Interviewer: The binder covers a mostly helical surface of the CheA signal transduction histidine kinase, where acidic side chains surround a patch of tryptophan and leucines.

The target sequence is: MANESLSSCALQDFLVDAQVLLTQAEECLQHLELIDNDPDACHCLNDTLATLVTRAHNLGLLEVASYSRQLQHLLETAHNPSRLPGSALPALEECLTLLAWQLELVDPHTGRLSLDTDEQVLLLDNLAAALNTTSGCTSCHSSMTPCEHPPHNTREATGQQTTGN

The starting minibinder, 79 residues long, is: PSPEVVREAIAILLEAFKELRRLQRRVEATGSSEERVRLRKEYQTLFLAVRDGILARFNITEYEFGQINLRAKDIADNQ

In silico complex, binder last:
Amino acid sequence: MANESLSSCALQDFLVDAQVLLTQAEECLQHLELIDNDPDACHCLNDTLATLVTRAHNLGLLEVASYSRQLQHLLETAHNPSRLPGSALPALEECLTLLAWQLELVDPHTGRLSLDTDEQVLLLDNLAAALNTTSGCTSCHSSMTPCEHPPHNTREATGQQTTGN
Amino acid sequence: PSPEVVREAIAILLEAFKELRRLQRRVEATGSSEERVRLRKEYQTLFLAVRDGILARFNITEYEFGQINLRAKDIADNQ
């Protein structure tokens, strides 16, 4: 009785909508890579994940919902609610890549997904660590430059507003 | 989108699925977590390139692409 909530049509409609939602999330992420202090992009990303969580949960896709919820929770509890550290963006992209993989491999007729939770835990731990790092000497060096030219963008070149650490 | 656009997009996807399925089988066969991450990234890169090409060539929305993609997957799975 309890499994009538997962119909093939509703599941397939969700899988189509979820691809659109993931594109929105990736666009928010790309925007944050270009303009790292953009509360609208952070808000859009969070709303997109919240939608995925709710809809996946209502369809009984509990593995997808749980992973998306943990991801959303990490973003909500980040130290800077309006601004994600640039060093966290690659870790977030890896989390979204795994989510995209999950959604591509969900059986559109049964909703079944076989998933190795060790990879979920690894990627979520990496994101949590990156979100808790205050070392983003957001100096605009960009990190890969070892040197001292102080452009003023991003990682090592910009302001040490939060970067003194 | 027109029936002709749908048929052409499906044909492109079915051809792309040959390599995409090969990558998926490699992900499923490997025991190395690092190799699975790399292979999933390769899969996603190819898929997005195919998607973006279809979107641009046929001027369809991502929602329309998603519907076509599900139809193509169903066709491929029944072969």

How do they meet?

Designer: The binder's second helix runs across target Trp101 and Glu119, its first also reaches that tryptophan, and its third lies along target Val16, Val20 and Thr23. All structures and binding changes here are computed predictions, not observations.

Interviewer: Each candidate mutates the parent sequence, the best binder so far. Take p.Pro3Ser, p.Arg36Lys and p.Asp52Arg, where only Arg36 has a steady contact, a salt bridge to target Glu119. Is binding predicted to be better?

Designer: No, about the same, so the parent sequence stays. Lys36 pairs with target Asp116 instead, which suggests that either positive side chain suits this acidic patch.

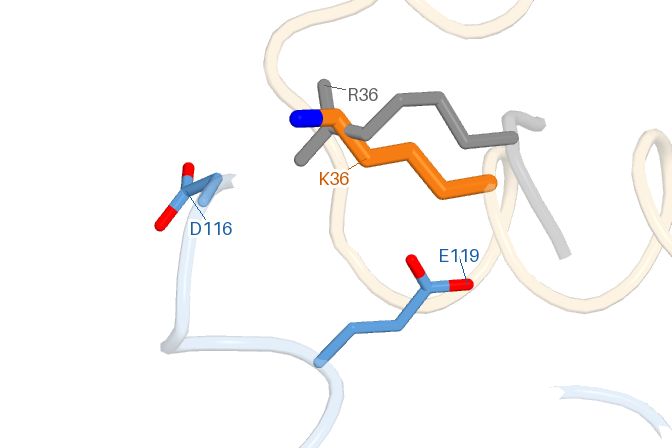
Binder p.Arg36Lys is shown with target Asp116 and Glu119, with the old side chain gray, the new one orange and target residues blue. In every panel, a dashed line is a polar contact in that particular model; the text follows the consensus of the predictions, so the two can differ.

Interviewer: With p.Phe47Leu, p.Arg51Leu and p.Phe65Tyr, the old residues respectively rest on target Glu104, hydrogen-bond to target Thr23 and graze target Gln19. Does modelled recognition improve?

Designer: No, it worsens sharply in the prediction. No reliable placement emerges, so contacts cannot show which mutation matters.

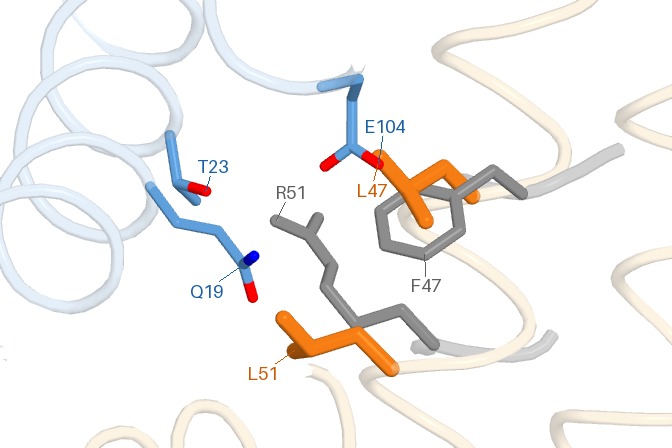
Binder p.Arg51Leu and p.Phe47Leu are shown with target Gln19, Thr23 and Glu104.

Interviewer: Consider p.Arg51Ile, p.Asn69Val and p.Asp74Val. Arg51 bonds to target Thr23, Asn69 brushes target Gln19 and Glu104, and Asp74 just reaches target His109. Does predicted binding strengthen?

Designer: No, it is predicted to be far weaker, with no clear docking position. Replacing three polar side chains with hydrophobic ones may leave their polar neighbours poorly matched.

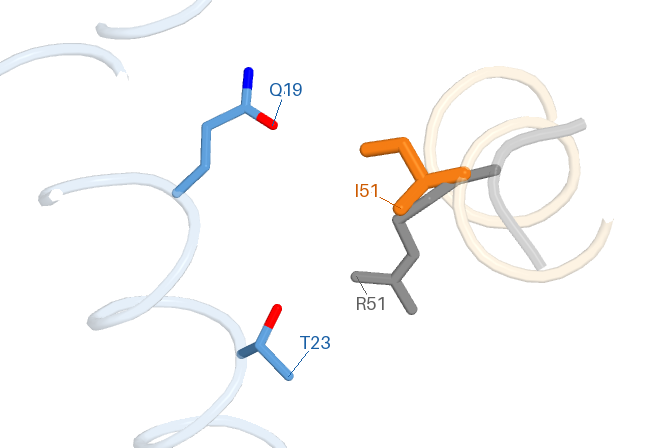
Binder p.Arg51Ile is overlaid on the parent's pose beside target Gln19 and Thr23.

Interviewer: Is the binder expected to bind better with p.Lys41Tyr, p.Phe65Tyr and p.Lys73Arg? Lys41 pairs with target Glu93, Phe65 grazes target Gln19, and Lys73 holds target Glu104 by a salt bridge and a backbone hydrogen bond.

Designer: No, the prediction is much worse. Tyr41 leans on target Glu93, Tyr65 has no steady partner, and Arg73 lies against target Glu104, keeping the backbone bond. Both salt bridges disappear, which plausibly explains the drop.

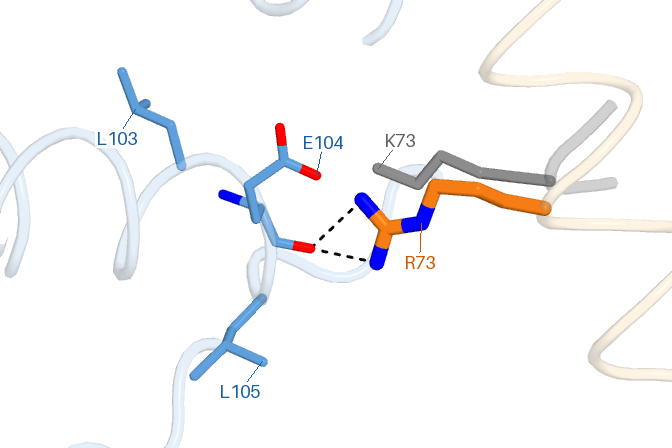
Binder p.Lys73Arg is shown with target Leu103, Glu104 and Leu105.

Interviewer: What about p.Val27Met, p.Arg40Asp and p.Lys41His? Val27 touches target Trp101, Arg40 covers target Leu98 and Trp101 while pairing with Glu119, and Lys41 pairs with target Glu93. Does computed recognition improve?

Designer: No, computed recognition deteriorates greatly, and the placement is uncertain. An aspartate facing target Glu119 may be repelled, although its effect is not isolated.

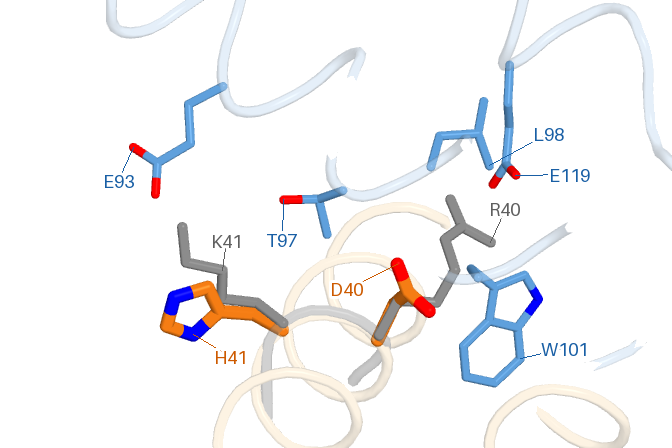
Binder p.Arg40Asp and p.Lys41His are overlaid on the parent's pose near target Glu93, Trp101 and Glu119.

Interviewer: Do p.Arg36Asp and p.Lys73Gln, which replace the salt-bridge partners of target Glu119 and Glu104, strengthen predicted binding?

Designer: No, predicted binding gets far weaker. The binder sits differently, with Asp36 pairing with target Arg112 and Gln73 against target His57 and Arg69. Losing two positive charges and adding a negative one probably disfavors the original acidic site.

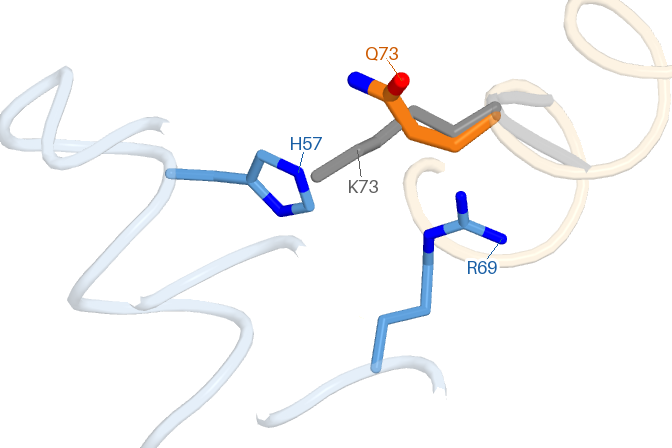
Binder p.Lys73Gln is shown with target His57 and Arg69, the parent overlaid on the candidate's pose.

Interviewer: Take p.Glu62Val and p.Phe65Asn. Glu62 lies against target Val20 and Thr23, hydrogen-bonding to the latter, while Phe65 skims target Gln19. Is modelled binding better?

Designer: No, it is modelled as far worse, without a dependable arrangement. Phe65 might support the binder's own fold, but the contacts cannot establish that.

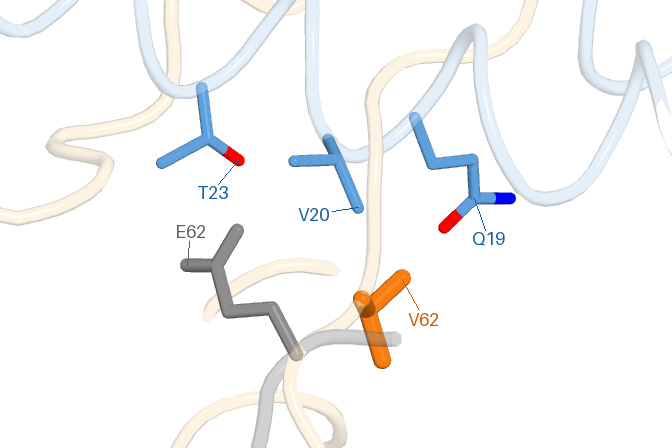
Binder p.Glu62Val is overlaid on the parent's pose beside target Gln19, Val20 and Thr23.

Interviewer: Do p.Arg40Glu, p.Asn69Tyr and p.Asp74Ile improve predicted recognition? Arg40 engages target Leu98, Trp101 and Glu119, while the others only brush target Gln19, Glu104 and His109.

Designer: No, predicted recognition falls steeply, and no convincing complex forms. Again an acid replaces a partner of target Glu119, so repulsion may contribute.

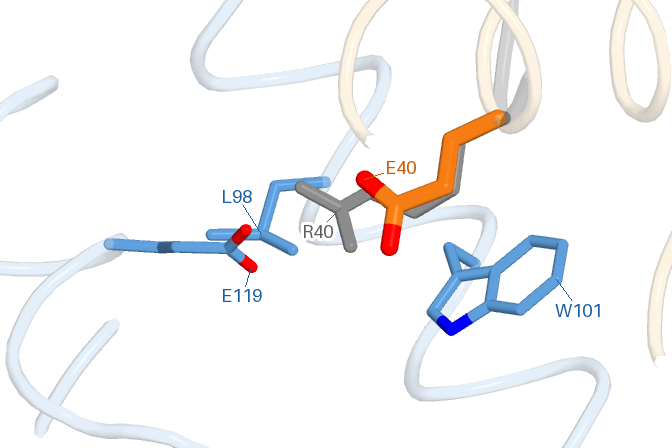
Binder p.Arg40Glu is overlaid on the parent's pose beside target Leu98, Trp101 and Glu119.

Interviewer: Are p.Lys41His and p.Arg51Asn expected to strengthen binding? The old residues supply a salt bridge to target Glu93 and a hydrogen bond to target Thr23.

Designer: No, expected binding is much weaker. His41 scarcely reaches target Glu93 and Thr97, and Asn51 only grazes target Gln19, which binder Phe47 now rests against. The shorter side chains seem unable to maintain the polar links.

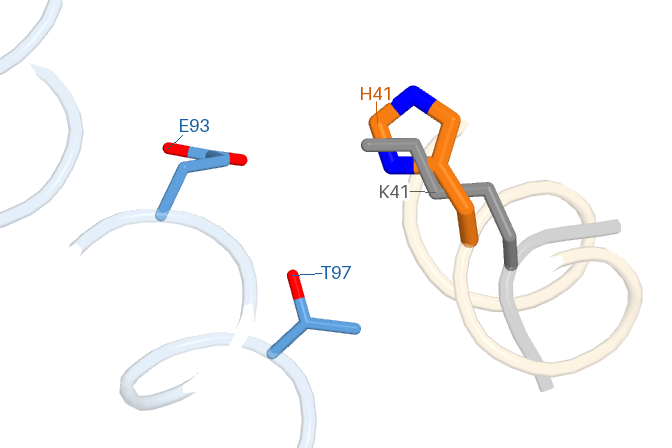
Binder p.Lys41His is shown with target Glu93 and Thr97.

Interviewer: Is binding predicted to be better with p.Arg36Asn and p.Lys41Glu, at positions that pair with target Glu119 and Glu93?

Designer: No, the prediction is far worse, with no trustworthy placement. Making this helix less positive probably suits the acidic surface poorly.

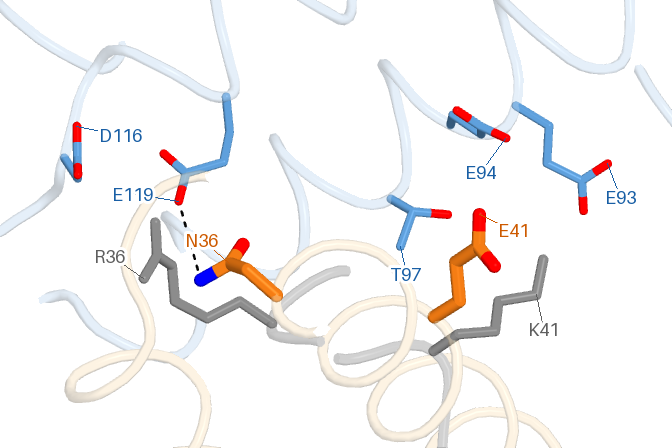
Binder p.Lys41Glu and p.Arg36Asn are shown with target Glu93, Glu94, Asp116 and Glu119.

Interviewer: Consider p.Gln24Trp, p.Gln44Leu and p.Arg51Ser. Gln24 touches target Trp101 and Leu105, while Gln44 and Arg51 hydrogen-bond to target Thr97 and Thr23. Does modelled recognition improve?

Designer: No, modelled recognition worsens greatly. Trp24 keeps both contacts and adds target Glu104, Leu44 meets target Glu26, and Ser51 has no steady partner. The added packing apparently cannot make up for two lost hydrogen bonds.

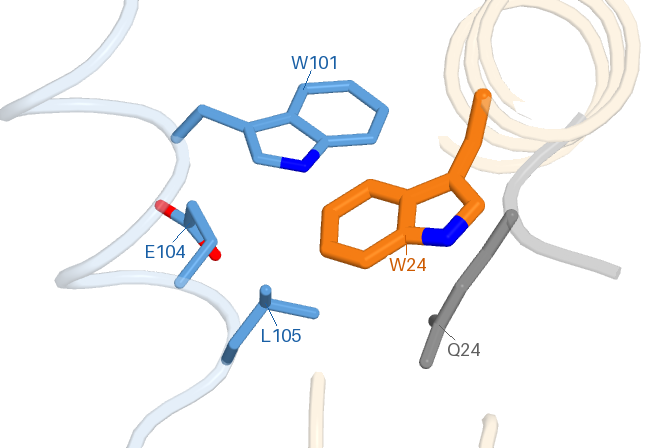
Binder p.Gln24Trp is shown with target Trp101, Glu104 and Leu105.

Interviewer: Do p.Gln24Arg and p.Arg40Trp strengthen computed binding? Gln24 touches target Trp101 and Leu105, and Arg40 covers target Leu98 and Trp101 while pairing with Glu119.

Designer: Yes, computed binding strengthens, and this becomes the parent sequence. Arg24 touches target Trp101, and Trp40 lies against target Leu98, Trp101 and Glu119. Binder Ser33 and Arg36 gain packing against target Glu119, as does binder Val37 against target Leu123. Closer packing may outweigh the lost salt bridge, though neither mutation is isolated.

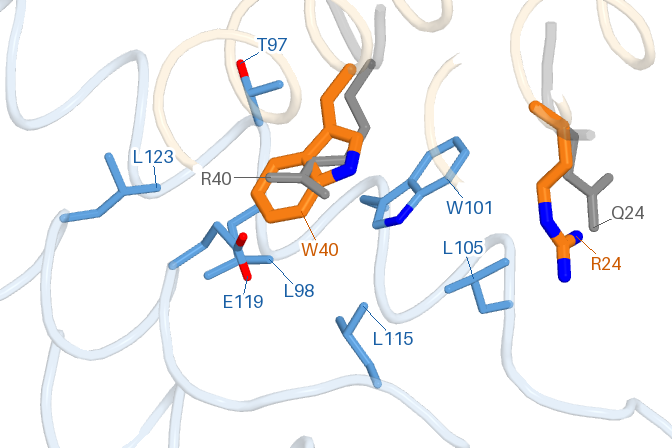
Binder p.Arg40Trp and p.Gln24Arg are shown with target Leu98, Trp101, Leu105 and Glu119.

Interviewer: Take p.Lys41His, p.Gln44His and p.Leu48Ala. Lys41 now pairs with target Glu93 and Glu94, Gln44 skims target Glu26 and Ala100, and Leu48 has no steady contact. Is predicted binding better?

Designer: No, it is predicted to be much worse. His44 hydrogen-bonds to target Glu26 and meets Thr97 and Ala100, but His41 only brushes target Glu93 and Thr97. Ala48 is unengaged, and binder Glu62 leaves target Val20. Losing the lysine's salt bridges is a likely cost.

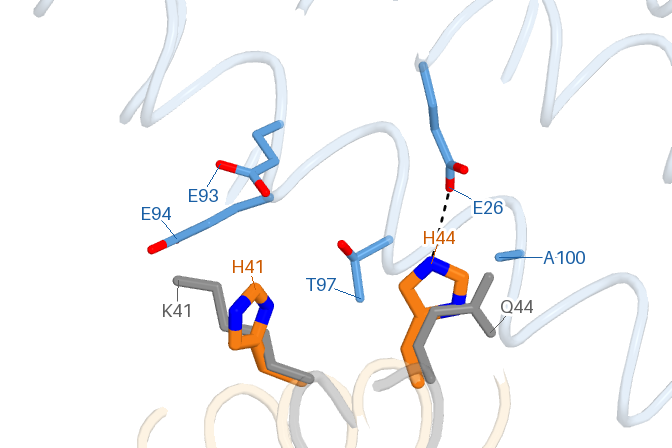
Binder p.Gln44His and p.Lys41His are shown with target Glu26, Glu93, Glu94 and Thr97.

Interviewer: Do p.Ser33Tyr and p.Leu70Phe improve expected recognition? Ser33 hydrogen-bonds to target Glu119, and Leu70 rests on target Gln12 and Val16.

Designer: No, expected recognition is about unchanged, and the parent sequence stays. Yet the binder docks differently: Tyr33 bonds to target Asp17 and touches Val20, while Phe70 covers target Leu98, Trp101, Leu105, Leu115 and Glu119. Burying that ring may compensate for leaving the old arrangement.

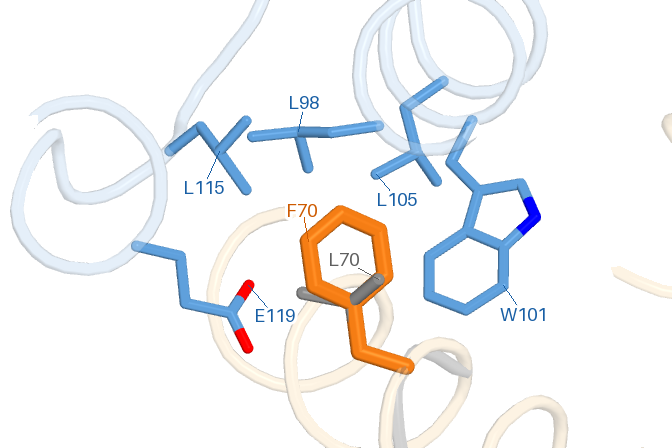
Binder p.Leu70Phe is shown with target Leu98, Trp101 and Leu115, the parent overlaid on the candidate's pose.

Interviewer: What about p.Arg36Lys and p.Tyr43Met? Arg36 pairs with target Glu119, and Tyr43 touches target Trp101 and hydrogen-bonds to Glu104. Does predicted binding strengthen?

Designer: Yes, predicted binding is stronger, and both mutations carry forward. Lys36 keeps the salt bridge, and Met43 stays on target Trp101. Binder Leu20 replaces Arg24 and Val27 against that ring, binder Trp40 gains target Leu105 and Leu115, and binder Ser33 loses its hydrogen bond. Flexible methionine may let the helices settle differently, but the lysine could contribute too.

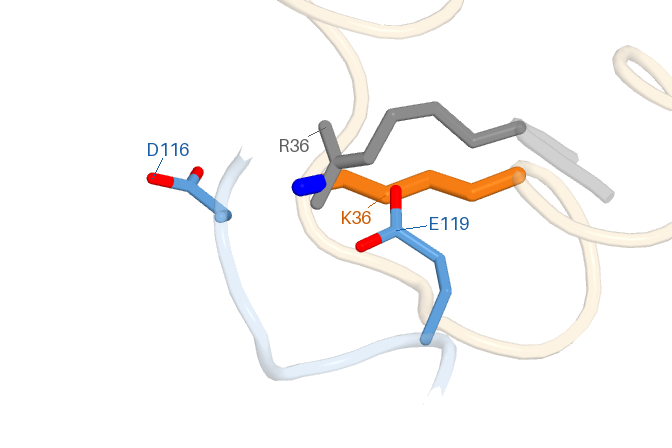
Binder p.Arg36Lys is shown with target Asp116 and Glu119.

Interviewer: Consider p.Arg24Gln, p.Trp40Arg and p.Glu62Val. Arg24 grazes target Leu105, Ser114 and Leu115. Trp40 covers the patch around target Trp101 and bonds to Glu119, while Glu62 touches target Val20 and bonds to Thr23. Is modelled binding better?

Designer: Yes, it is modelled as better, making this the parent sequence. Gln24 meets target Leu105, Arg40 lies on target Trp101 and pairs with Glu119, and Val62 sits against target Gln19, Val20 and Thr23. Binder Ser33 and Lys36 gain polar links to target Asp118. Valine plausibly suits its partly hydrophobic surroundings, though the restored salt bridge may also help. The earlier setback involving valine may therefore reflect p.Phe65Asn or the different background.

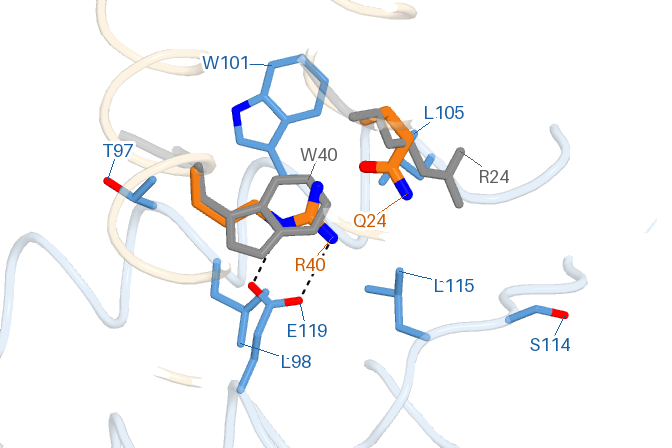
Binder p.Trp40Arg and p.Arg24Gln are shown with target Trp101, Leu105, Leu115 and Glu119.

Interviewer: Do p.Val37Lys and p.Met43Tyr improve computed recognition? The old side chains rest on target Leu123 and Trp101, respectively.

Designer: No, computed recognition worsens. Both contacts persist, and Tyr43 adds target Glu104. Binder Gln24 and Val27 replace Leu20 on target Trp101, and binder Ser33 switches from target Asp118 to Glu119. Tyrosine may favor the earlier seating, or lysine may suit a leucine neighbour poorly.

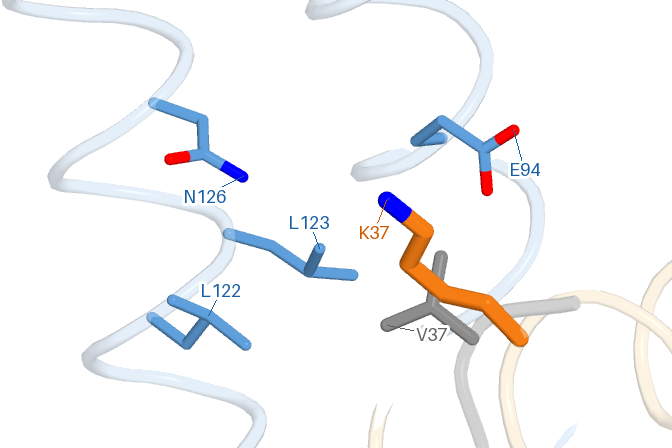
Binder p.Val37Lys is shown with target Glu94, Leu122, Leu123 and Asn126.

Interviewer: Do p.Glu34Asp and p.Leu48Pro strengthen predicted binding? Glu34 lies against target Leu122, and Leu48 against target Glu26.

Designer: No, predicted binding weakens. Neither replacement holds a steady contact, and the binder shifts. Its Ser33 leaves target Asp118 and Leu122, while its Gln44, Phe65 and Leu70 gain target Glu119, Gln19 and Val16, respectively. Proline may distort the second helix, and aspartate may lack reach.

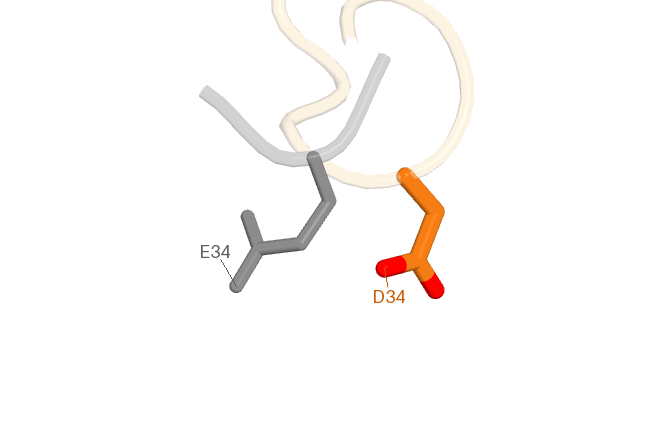
Binder p.Glu34Asp is shown with the parent overlaid on the candidate's pose.

Interviewer: Which candidate ranks highest overall?

Designer: The one that differs from the start by p.Arg36Lys, p.Tyr43Met and p.Glu62Val, with positions 24 and 40 back at their starting residues. It has a confidently modelled interface and is predicted to bind far better than the start.

Its sequence is: PSPEVVREAIAILLEAFKELRRLQRRVEATGSSEEKVRLRKEMQTLFLAVRDGILARFNITVYEFGQINLRAKDIADNQ

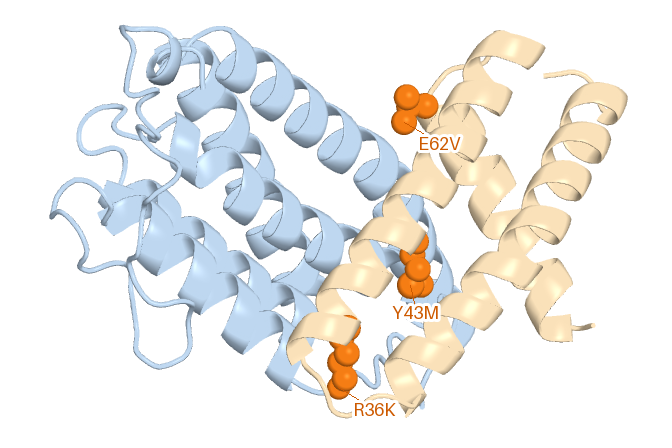
The whole final complex shows the target in pale blue, the binder in pale orange and side chains that differ from the start as orange spheres.

Interviewer: What does this target want from a binder?

Designer: The predictions favor long positive side chains facing its acids: Lys36 at target Asp116 and Asp118, Arg40 at target Glu119, Lys41 at target Glu94, Arg51 at target Glu26 and Thr23, and Lys73 at target Glu104. Binder position 40 also accommodates tryptophan.

Between those charges, they favor hydrophobic packing, with binder Leu20, Met43 and Phe47 around target Trp101, binder Val37 on target Leu123, and binder Val62 and Tyr63 on target Val20. Binder Ser33, Gln44, Asn69 and Asp74 add hydrogen bonds.

They disfavor candidates with acids at binder positions 36, 40 or 41, uncharged replacements for Lys41 or Arg51, substitutions at Phe65 or Lys73, or proline within the second helix. Because the mutations come in groups, each preference remains an inference.